# Designing a minibinder against KWG Leptospira from Moraxella

Our target is the Moraxella protein called KWG Leptospira, or possibly one domain of it: MKKLLKPPVIAPALSSVSALACEKPQVTGYTSVDCLKDGLAKVKQNGKFGFIDNKGKVVIPVQYDNAWVFENGKALVQLNGEEFYIDETGKRLN

Our starting minibinder is: MAELAARLAVYIPMVRAGGYPGMARVLEEAQRDLQRGPLTKAALKEYKRRVRDELALMDPTDESQPYREAGDRIYPTLHDLIQAQ

Structure prediction before any mutation:
């Protein structure tokens, strides 16, 4: 079937084919692997979130109760009821 | 509030297309409220909680990127607005 309800456009942005525009590291052993954002993909394992690079290398080990995406060099995460930003190396920013 | 309004306008159609009416409803309510004026801190906290709850209901293995991107972008935007109060 058939996400062809809208004609695929030959648009360089690929926004009309959003599922195909998502690039993920090819890895196993995670319960979820998100699309790459700023070269990092959010992953979930054992109920915790972390981040891996485009080759599957662990950059930020799974440790957070929740995590959002990297944007402008930082990502919001949650640990033990506290929400704070980290940089792309996992260093807390605030 | 301008960034929140801009992101709502971008992501509401995407969330509808992804088939997640609960998230679409939360974002549409926030958009309507924002059209009447800046959101209060209490409203921001309530929308932040509702967005988080809807994200928790979404299938993380779904290849439809727009539904996850909407929540992943809107939640930190709400967080930042709360911190600025």
């Amino acid at each position: 079937m058939k996400k062809l309800l809208k004609p695929p456009v030959i648009a360089p942005a690929l926004s009309s084919v959003s599922a195909l525009a998502c690039e993920k590291p090819q890895v196993t052993g995670y319960t979820s692997v998100d699309c790459l954002k700023d070269g990092l993909a959010k992953v979930k394992q054992n109920g915790k979130f972390g981040f891996i690079d485009n080759k599957g290398k662990v950059v930020i080990p799974v440790q957070y109760d929740n995590a959002w995406v990297f944007e402008n060099g930082k990502a919001l995460v949650q640990l033990n009821g506290e929400e704070f930003y980290i940089d792309e190396t996992g260093k807390r920013l605030n | 509030m301008a960034e929140l309004a801009a992101r709502l306008a971008v992501y509401i159609p995407m969330v509808r297309a992804g088939g997640y009416p609960g998230m679409a409803r939360v974002l549409e309510e926030a958009q309507r409220d924002l059209q009447r004026g800046p959101l209060t801190k209490a409203a921001l906290k309530e929308y932040k909680r509702r967005v988080r709850d809807e994200l928790a209901l979404m299938d993380p293995t779904d290849e439809s990127q727009p539904y996850r991107e909407a929540g992943d972008r809107i939640y930190p935007t709400l967080h930042d607005l709360i911190q600025a109060q």

Every structure and every effect on binding we discuss is a computational prediction, not a measurement.

## Trial 1: E63Y

We begin with E63Y, and the variant is predicted to bind about as strongly as the starting design, our current lead. Glu63, in the binder's fourth helix, has no lasting contact with the target, while the tyrosine lays its ring against the target's Ser32 and Asp34.

Elsewhere, though, the binder's Arg52 loses its hydrogen bond to the target's Gln78, and its Arg68 loses a salt bridge to Asp34. Perhaps gain and loss cancel. We keep the glutamate.

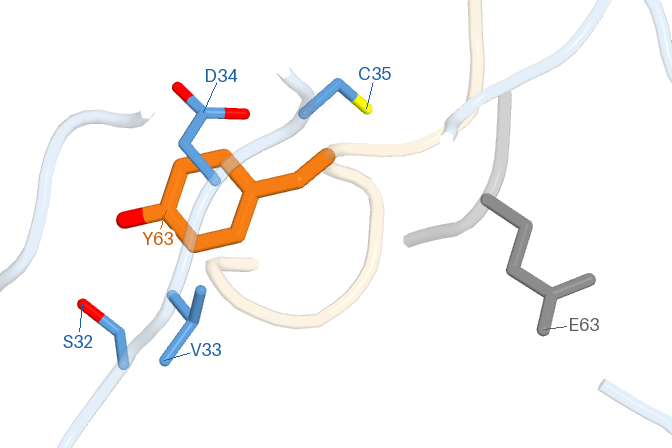
E63Y beside target Ser32, Val33, Asp34 and Cys35, with the old binder laid onto the new pose, the old side chain gray, the new one orange and the target's residues blue. In every panel, a dashed line is a polar contact in that particular model; the text counts only contacts that most of the models share.

## Trial 2: R73E

With R73E, predicted binding deteriorates relative to the current lead. Arg73, also in helix 4, rests against the target's Val69 and Glu71 and forms a salt bridge with that glutamate, although it lies near the positive Lys37.

Now reverse the charge. Those contacts go, one acid faces another at the target's Glu71, and the binder repositions. Trading attraction for repulsion probably contributes to the loss, and Arg73 stays.

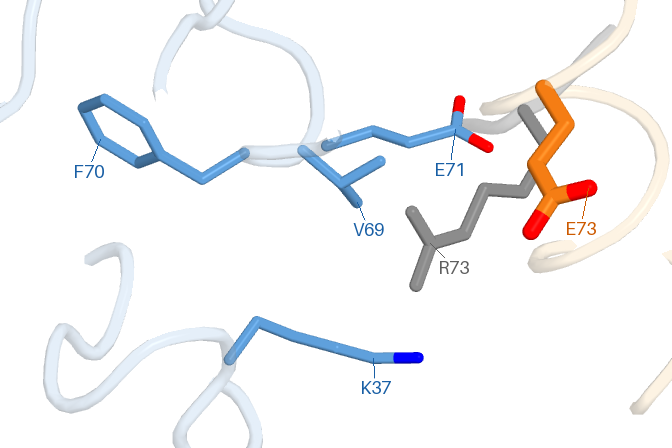
R73E with target Lys37, Val69, Phe70 and Glu71.

## Trial 3: H79V

H79V is expected to weaken binding. His79, farther along helix 4, does two jobs: it leans on the target's Leu76 and hydrogen-bonds to its Glu83. Valine still reaches the leucine, but a hydrocarbon side chain cannot make the hydrogen bond. The link from binder Arg52 to target Gln78 also disappears.

The suggestion is that this spot, where a greasy residue adjoins an acid, wants a partner for both. We retain the histidine.

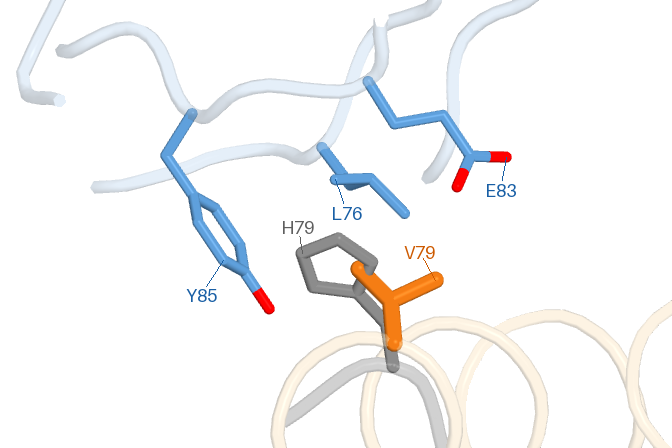
H79V with target Leu76, Glu83 and Tyr85.

## Trial 4: R68V

Next comes R68V, which in the model binds roughly as well as the current lead. Arg68, in helix 4, forms a salt bridge with the target's Asp34. The short, neutral valine finds no regular partner, and the binder's Arg52 again lets go of target Gln78.

So a salt bridge can vanish at little apparent cost, possibly because water competes well for these charges. With nothing gained, the lead is unchanged.

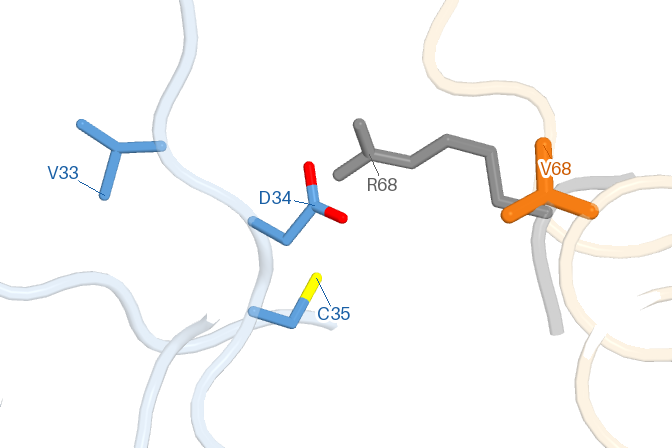
R68V with target Val33, Asp34 and Cys35.

## Trial 5: L55K

For L55K, computed binding remains about the same. Leu55, in the binder's third helix, only grazes the target's Trp68. Lysine gives that up and brings a positive charge near the target's Lys42. The binder's Arg52 and Arg68 also lose their links to Gln78 and Asp34 across the interface.

You might expect a penalty from all this, and the contacts do not explain its absence. We stay with leucine.

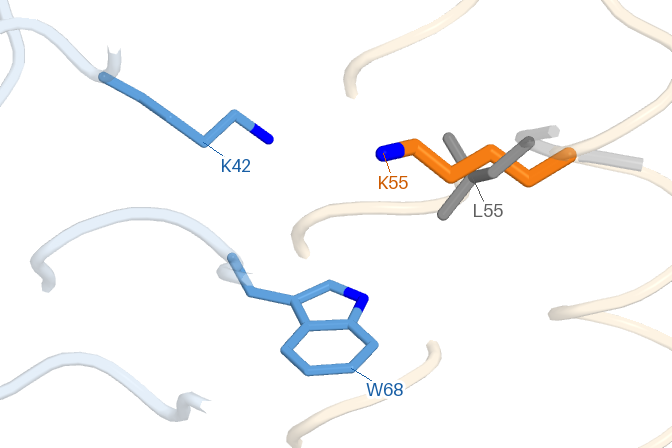
L55K with target Lys42 and Trp68.

## Trial 6: M14H + Y47H

M14H + Y47H is expected to improve binding. Neither Met14, in helix 1, nor Tyr47, in helix 3, holds on to the target. Afterward, His14 just brushes the target's Leu14, and His47 still has no partner there.

The binder does settle differently: its Asp72 now lies against the target's Trp68, while its Arg52 loses the hydrogen bond to Gln78. The benefit may be indirect, coming through this new seating, and we cannot assign it to either substitution. Both go forward in the new lead.

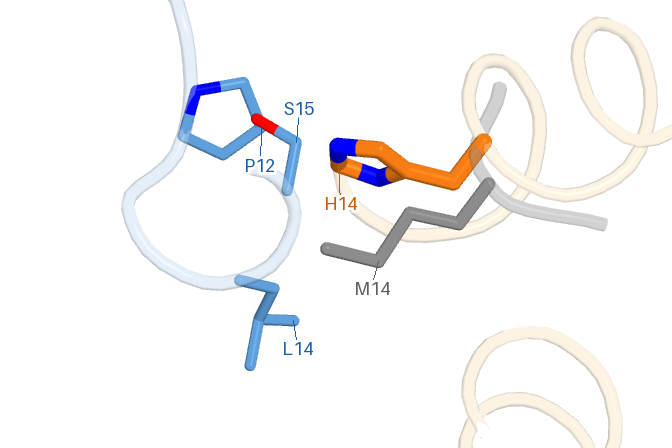
M14H with target Pro12, Leu14 and Ser15.

## Trial 7: K48R

The K48R variant is predicted to bind about as tightly as the current lead. Lys48, in helix 3, forms a salt bridge with the target's Glu83, and arginine forms the same bridge. It seems that either long, positive side chain satisfies this acid. We keep the lysine.

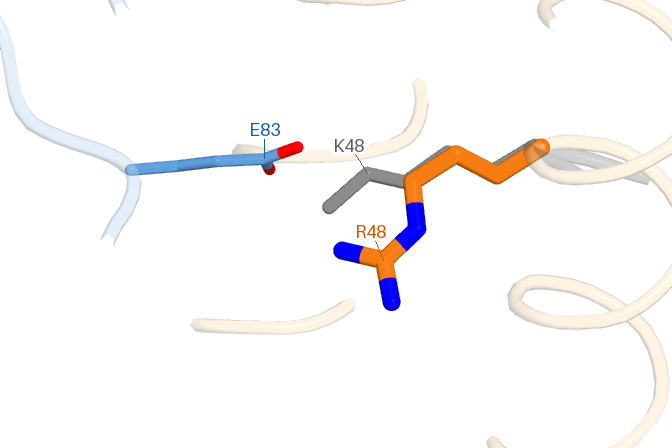
K48R with target Glu83.

## Trial 8: H14M + V26A

With H14M + V26A, modelled binding declines. Restoring methionine in helix 1 removes the faint contact with the target's Leu14. Position 26, in helix 2, engages the target neither as valine nor as alanine. The binder moves, and its Arg68 ends up near the target's Lys42, another positive charge.

It is tempting to conclude that His14 drove the earlier gain. But shrinking Val26 could disturb the binder's own packing, and we cannot separate the two effects. Neither substitution is kept.

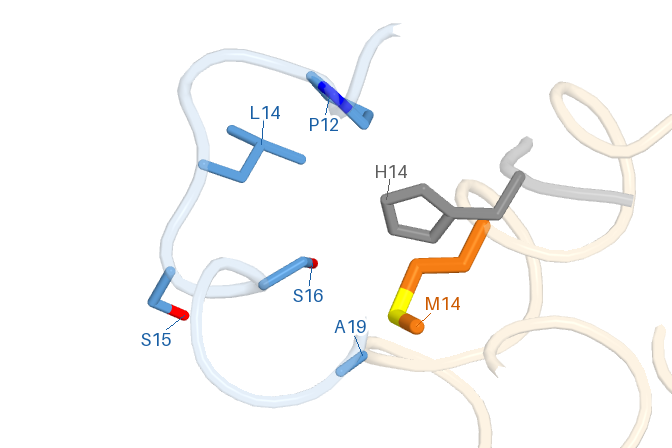
H14M with target Pro12, Leu14, Ser15, Ser16 and Ala19.

## Trial 9: Y11F

Y11F is predicted to reduce binding. All we remove is a hydroxyl group in helix 1, and neither tyrosine nor phenylalanine makes a persistent contact with the target. Even so, the binder changes its placement. The hydroxyl might help hold the binder's shape, but the contacts offer no explanation. Tyr11 stays.

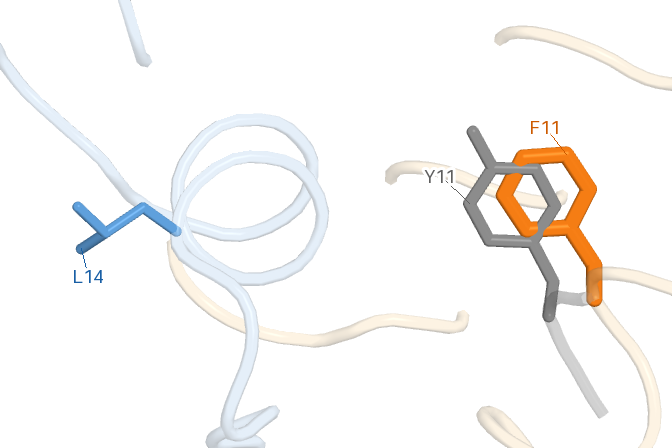
Y11F with target Leu14.

## Trial 10: R73Q

We return to helix 4 with R73Q, and the variant is computed to bind less strongly than the current lead. Arginine lies along the target's Val69 and Glu71 and pairs with the glutamate's charge. Glutamine, shorter and neutral, only skims these residues, the salt bridge is gone, and the binder sits differently.

No repulsion is introduced this time, so the arginine appears to contribute something of its own. We keep it.

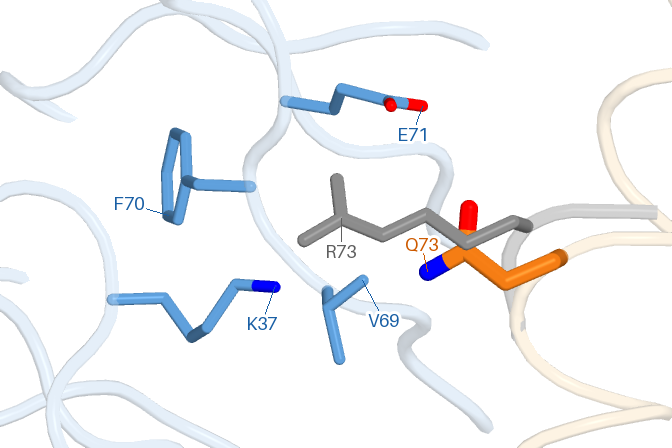
R73Q with target Lys37, Val69, Phe70 and Glu71.

## Trial 11: R73K

For R73K, predicted binding falls. Look at the contacts, though: lysine keeps the packing against the target's Val69 and Glu71, and it keeps the salt bridge. What changes is the binder's overall placement.

Positive charge alone therefore seems insufficient. Arginine reaches farther, and its flat guanidinium group offers more ways to hydrogen-bond, which may fit this site better. That is an inference, since the same partners appear for both. Arg73 remains.

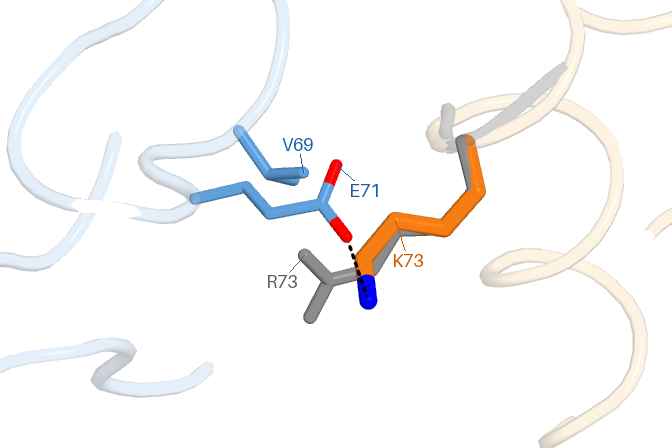
R73K with target Val69 and Glu71, the old binder laid onto the new pose.

## Trial 12: R52K

R52K is expected to strengthen binding. In the current lead, Arg52 of helix 3 no longer has a dependable partner on the target. Lysine restores the hydrogen bond to the target's Gln78. Meanwhile the binder's Gln65 comes to rest on target Asp34, and its Arg73 loses packing against Glu71 while keeping the salt bridge.

Lysine's compact tip may meet the glutamine more easily in this arrangement. Notice that the same swap was unfavorable at position 73, so the local setting matters. Lys52 joins the two histidines in the new lead.

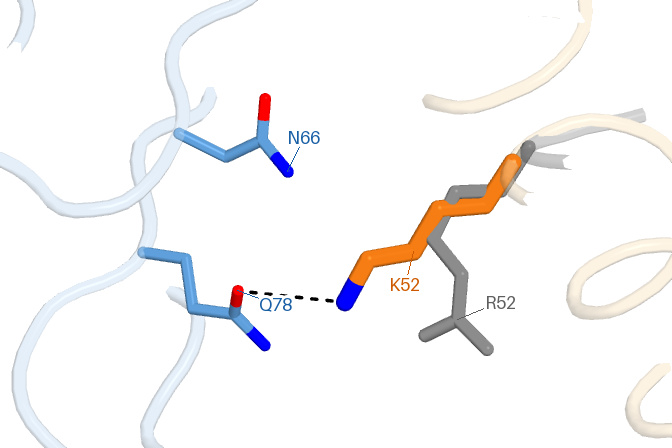
R52K with target Asn66 and Gln78.

## Trial 13: L57K

The L57K variant binds more weakly than the current lead in the prediction. Position 57, in helix 3, has no sustained target contact with either side chain, yet the binder is displaced. Its Arg73 regains packing against the target's Glu71, but its Asp62 loses a salt bridge to Lys24, and its Gln65 comes away from Asp34.

Putting a charge in place of leucine may unsettle the binder where helix 3 leads toward helix 4. We keep Leu57.

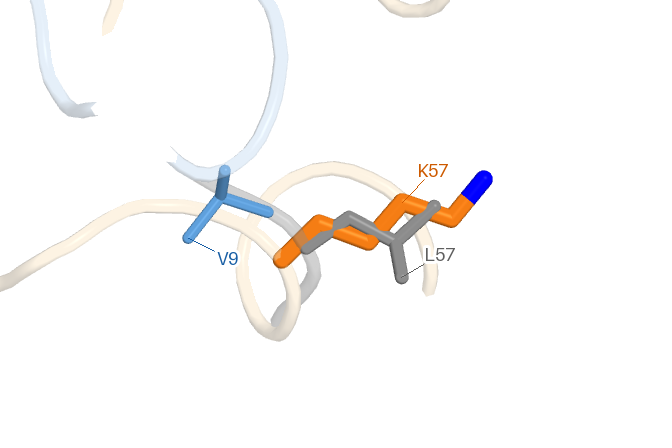
L57K with target Val9, the old binder laid onto the new pose.

## Trial 14: E69D

With E69D, predicted binding deteriorates sharply. Glu69, in helix 4, forms a salt bridge with the target's Lys37, and so does aspartate, which is just one methylene shorter. As in the previous trial, the binder's Asp62 and Gln65 lose their hold on target Lys24 and Asp34, while its Arg73 regains packing against Glu71.

Perhaps the shorter acid keeps its bridge at its neighbors' expense, and aspartate is also less comfortable in a helix. The contacts alone do not account for so large a drop. Glu69 stays.

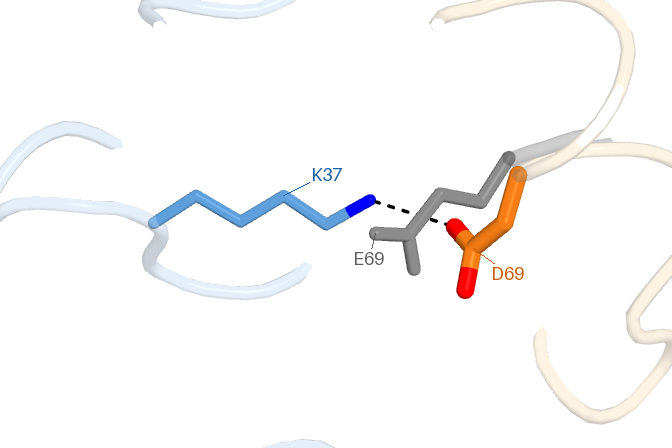
E69D with target Lys37.

## Trial 15: R7K + R73H

R7K + R73H is expected to weaken binding greatly. Both arginines, from helices 1 and 4, form salt bridges with the target's Glu71. Lys7 preserves its bridge. His73, shorter and usually neutral, offers only a hydrogen bond and loses the packing against the target's Val69, though it no longer crowds Lys37 with positive charge.

The binder reorients, its Arg68 approaches the positive target Lys42, and its Asp62 and Gln65 part from Lys24 and Asp34. The result fits the other replacements of Arg73, but R7K could share the blame. Both arginines stay.

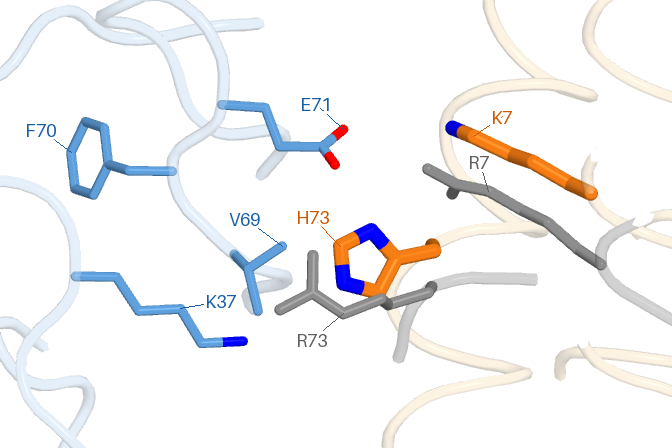
R7K + R73H with target Lys37, Val69, Phe70 and Glu71.

## Trial 16: P76A

The P76A variant is predicted to bind far more strongly than the current lead. Pro76, within helix 4, presses against the target's Trp68 and Leu76, whereas alanine makes only glancing contact with target Leu76 and Tyr85.

So the gain probably arises elsewhere. The binder's Lys52 now lies against Trp68, and its Asp62 against the target's Cys22 and Cys35. Its Asp72 escapes the nearby negative charge of target Asp34, although it gives up a salt bridge with Lys42. Proline cannot donate a backbone hydrogen bond and tends to bend a helix, so alanine may let this one fit better along its length. We adopt it.

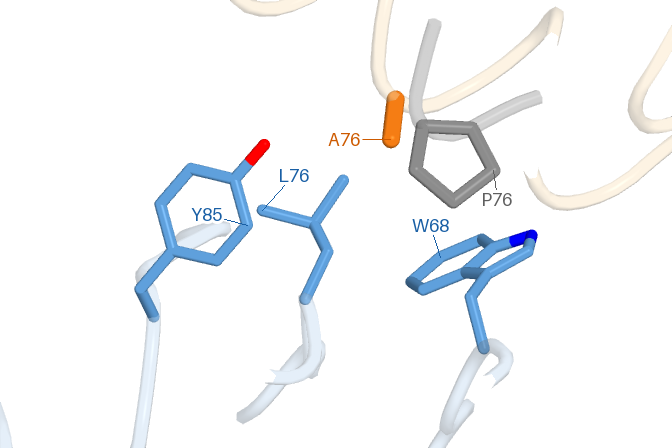
P76A with target Trp68, Leu76 and Tyr85.

## What this target wants

Our best design carries M14H + Y47H + R52K + P76A. It is predicted to bind far better than the starting design, and its interface is modelled with confidence.

Its sequence is: MAELAARLAVYIPHVRAGGYPGMARVLEEAQRDLQRGPLTKAALKEHKRRVKDELALMDPTDESQPYREAGDRIYATLHDLIQAQ

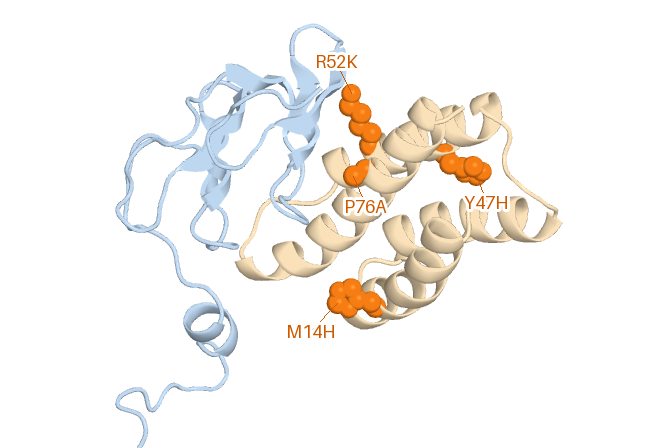
The whole final complex, with the target pale blue, the binder pale orange and the side chains that differ from the start as orange spheres.

The predictions favor an interface carried by the binder's helix 4, with alanine rather than proline at position 76. They favor arginine at 73 for the target's Val69 and Glu71, the longer acid at 69 for its Lys37, and, at 79, a residue like histidine that both packs against its Leu76 and hydrogen-bonds to its Glu83. From helix 3, lysine at 52 is preferred for the target's Gln78 and Trp68, and either lysine or arginine at 48 serves Glu83.

Other binder residues support the modelled interface without having been varied alone. Arg7 pairs with the target's Glu71, Asp62 with its Lys24, and Gln65 hydrogen-bonds to the backbone of its Cys35. Binder Asp72 and Tyr75 lie against Trp68, and Asp80 hydrogen-bonds to the target's Tyr85. Binder positions 55, 63 and 68 look more forgiving, on one substitution each.

The predictions argue against replacing Arg73, even with lysine, shortening Glu69, or removing the polar group at 79. They also favor keeping the binder's Tyr11, Leu57 and the pair His14 and His47, because residues with little or no target contact may still influence how the whole binder sits.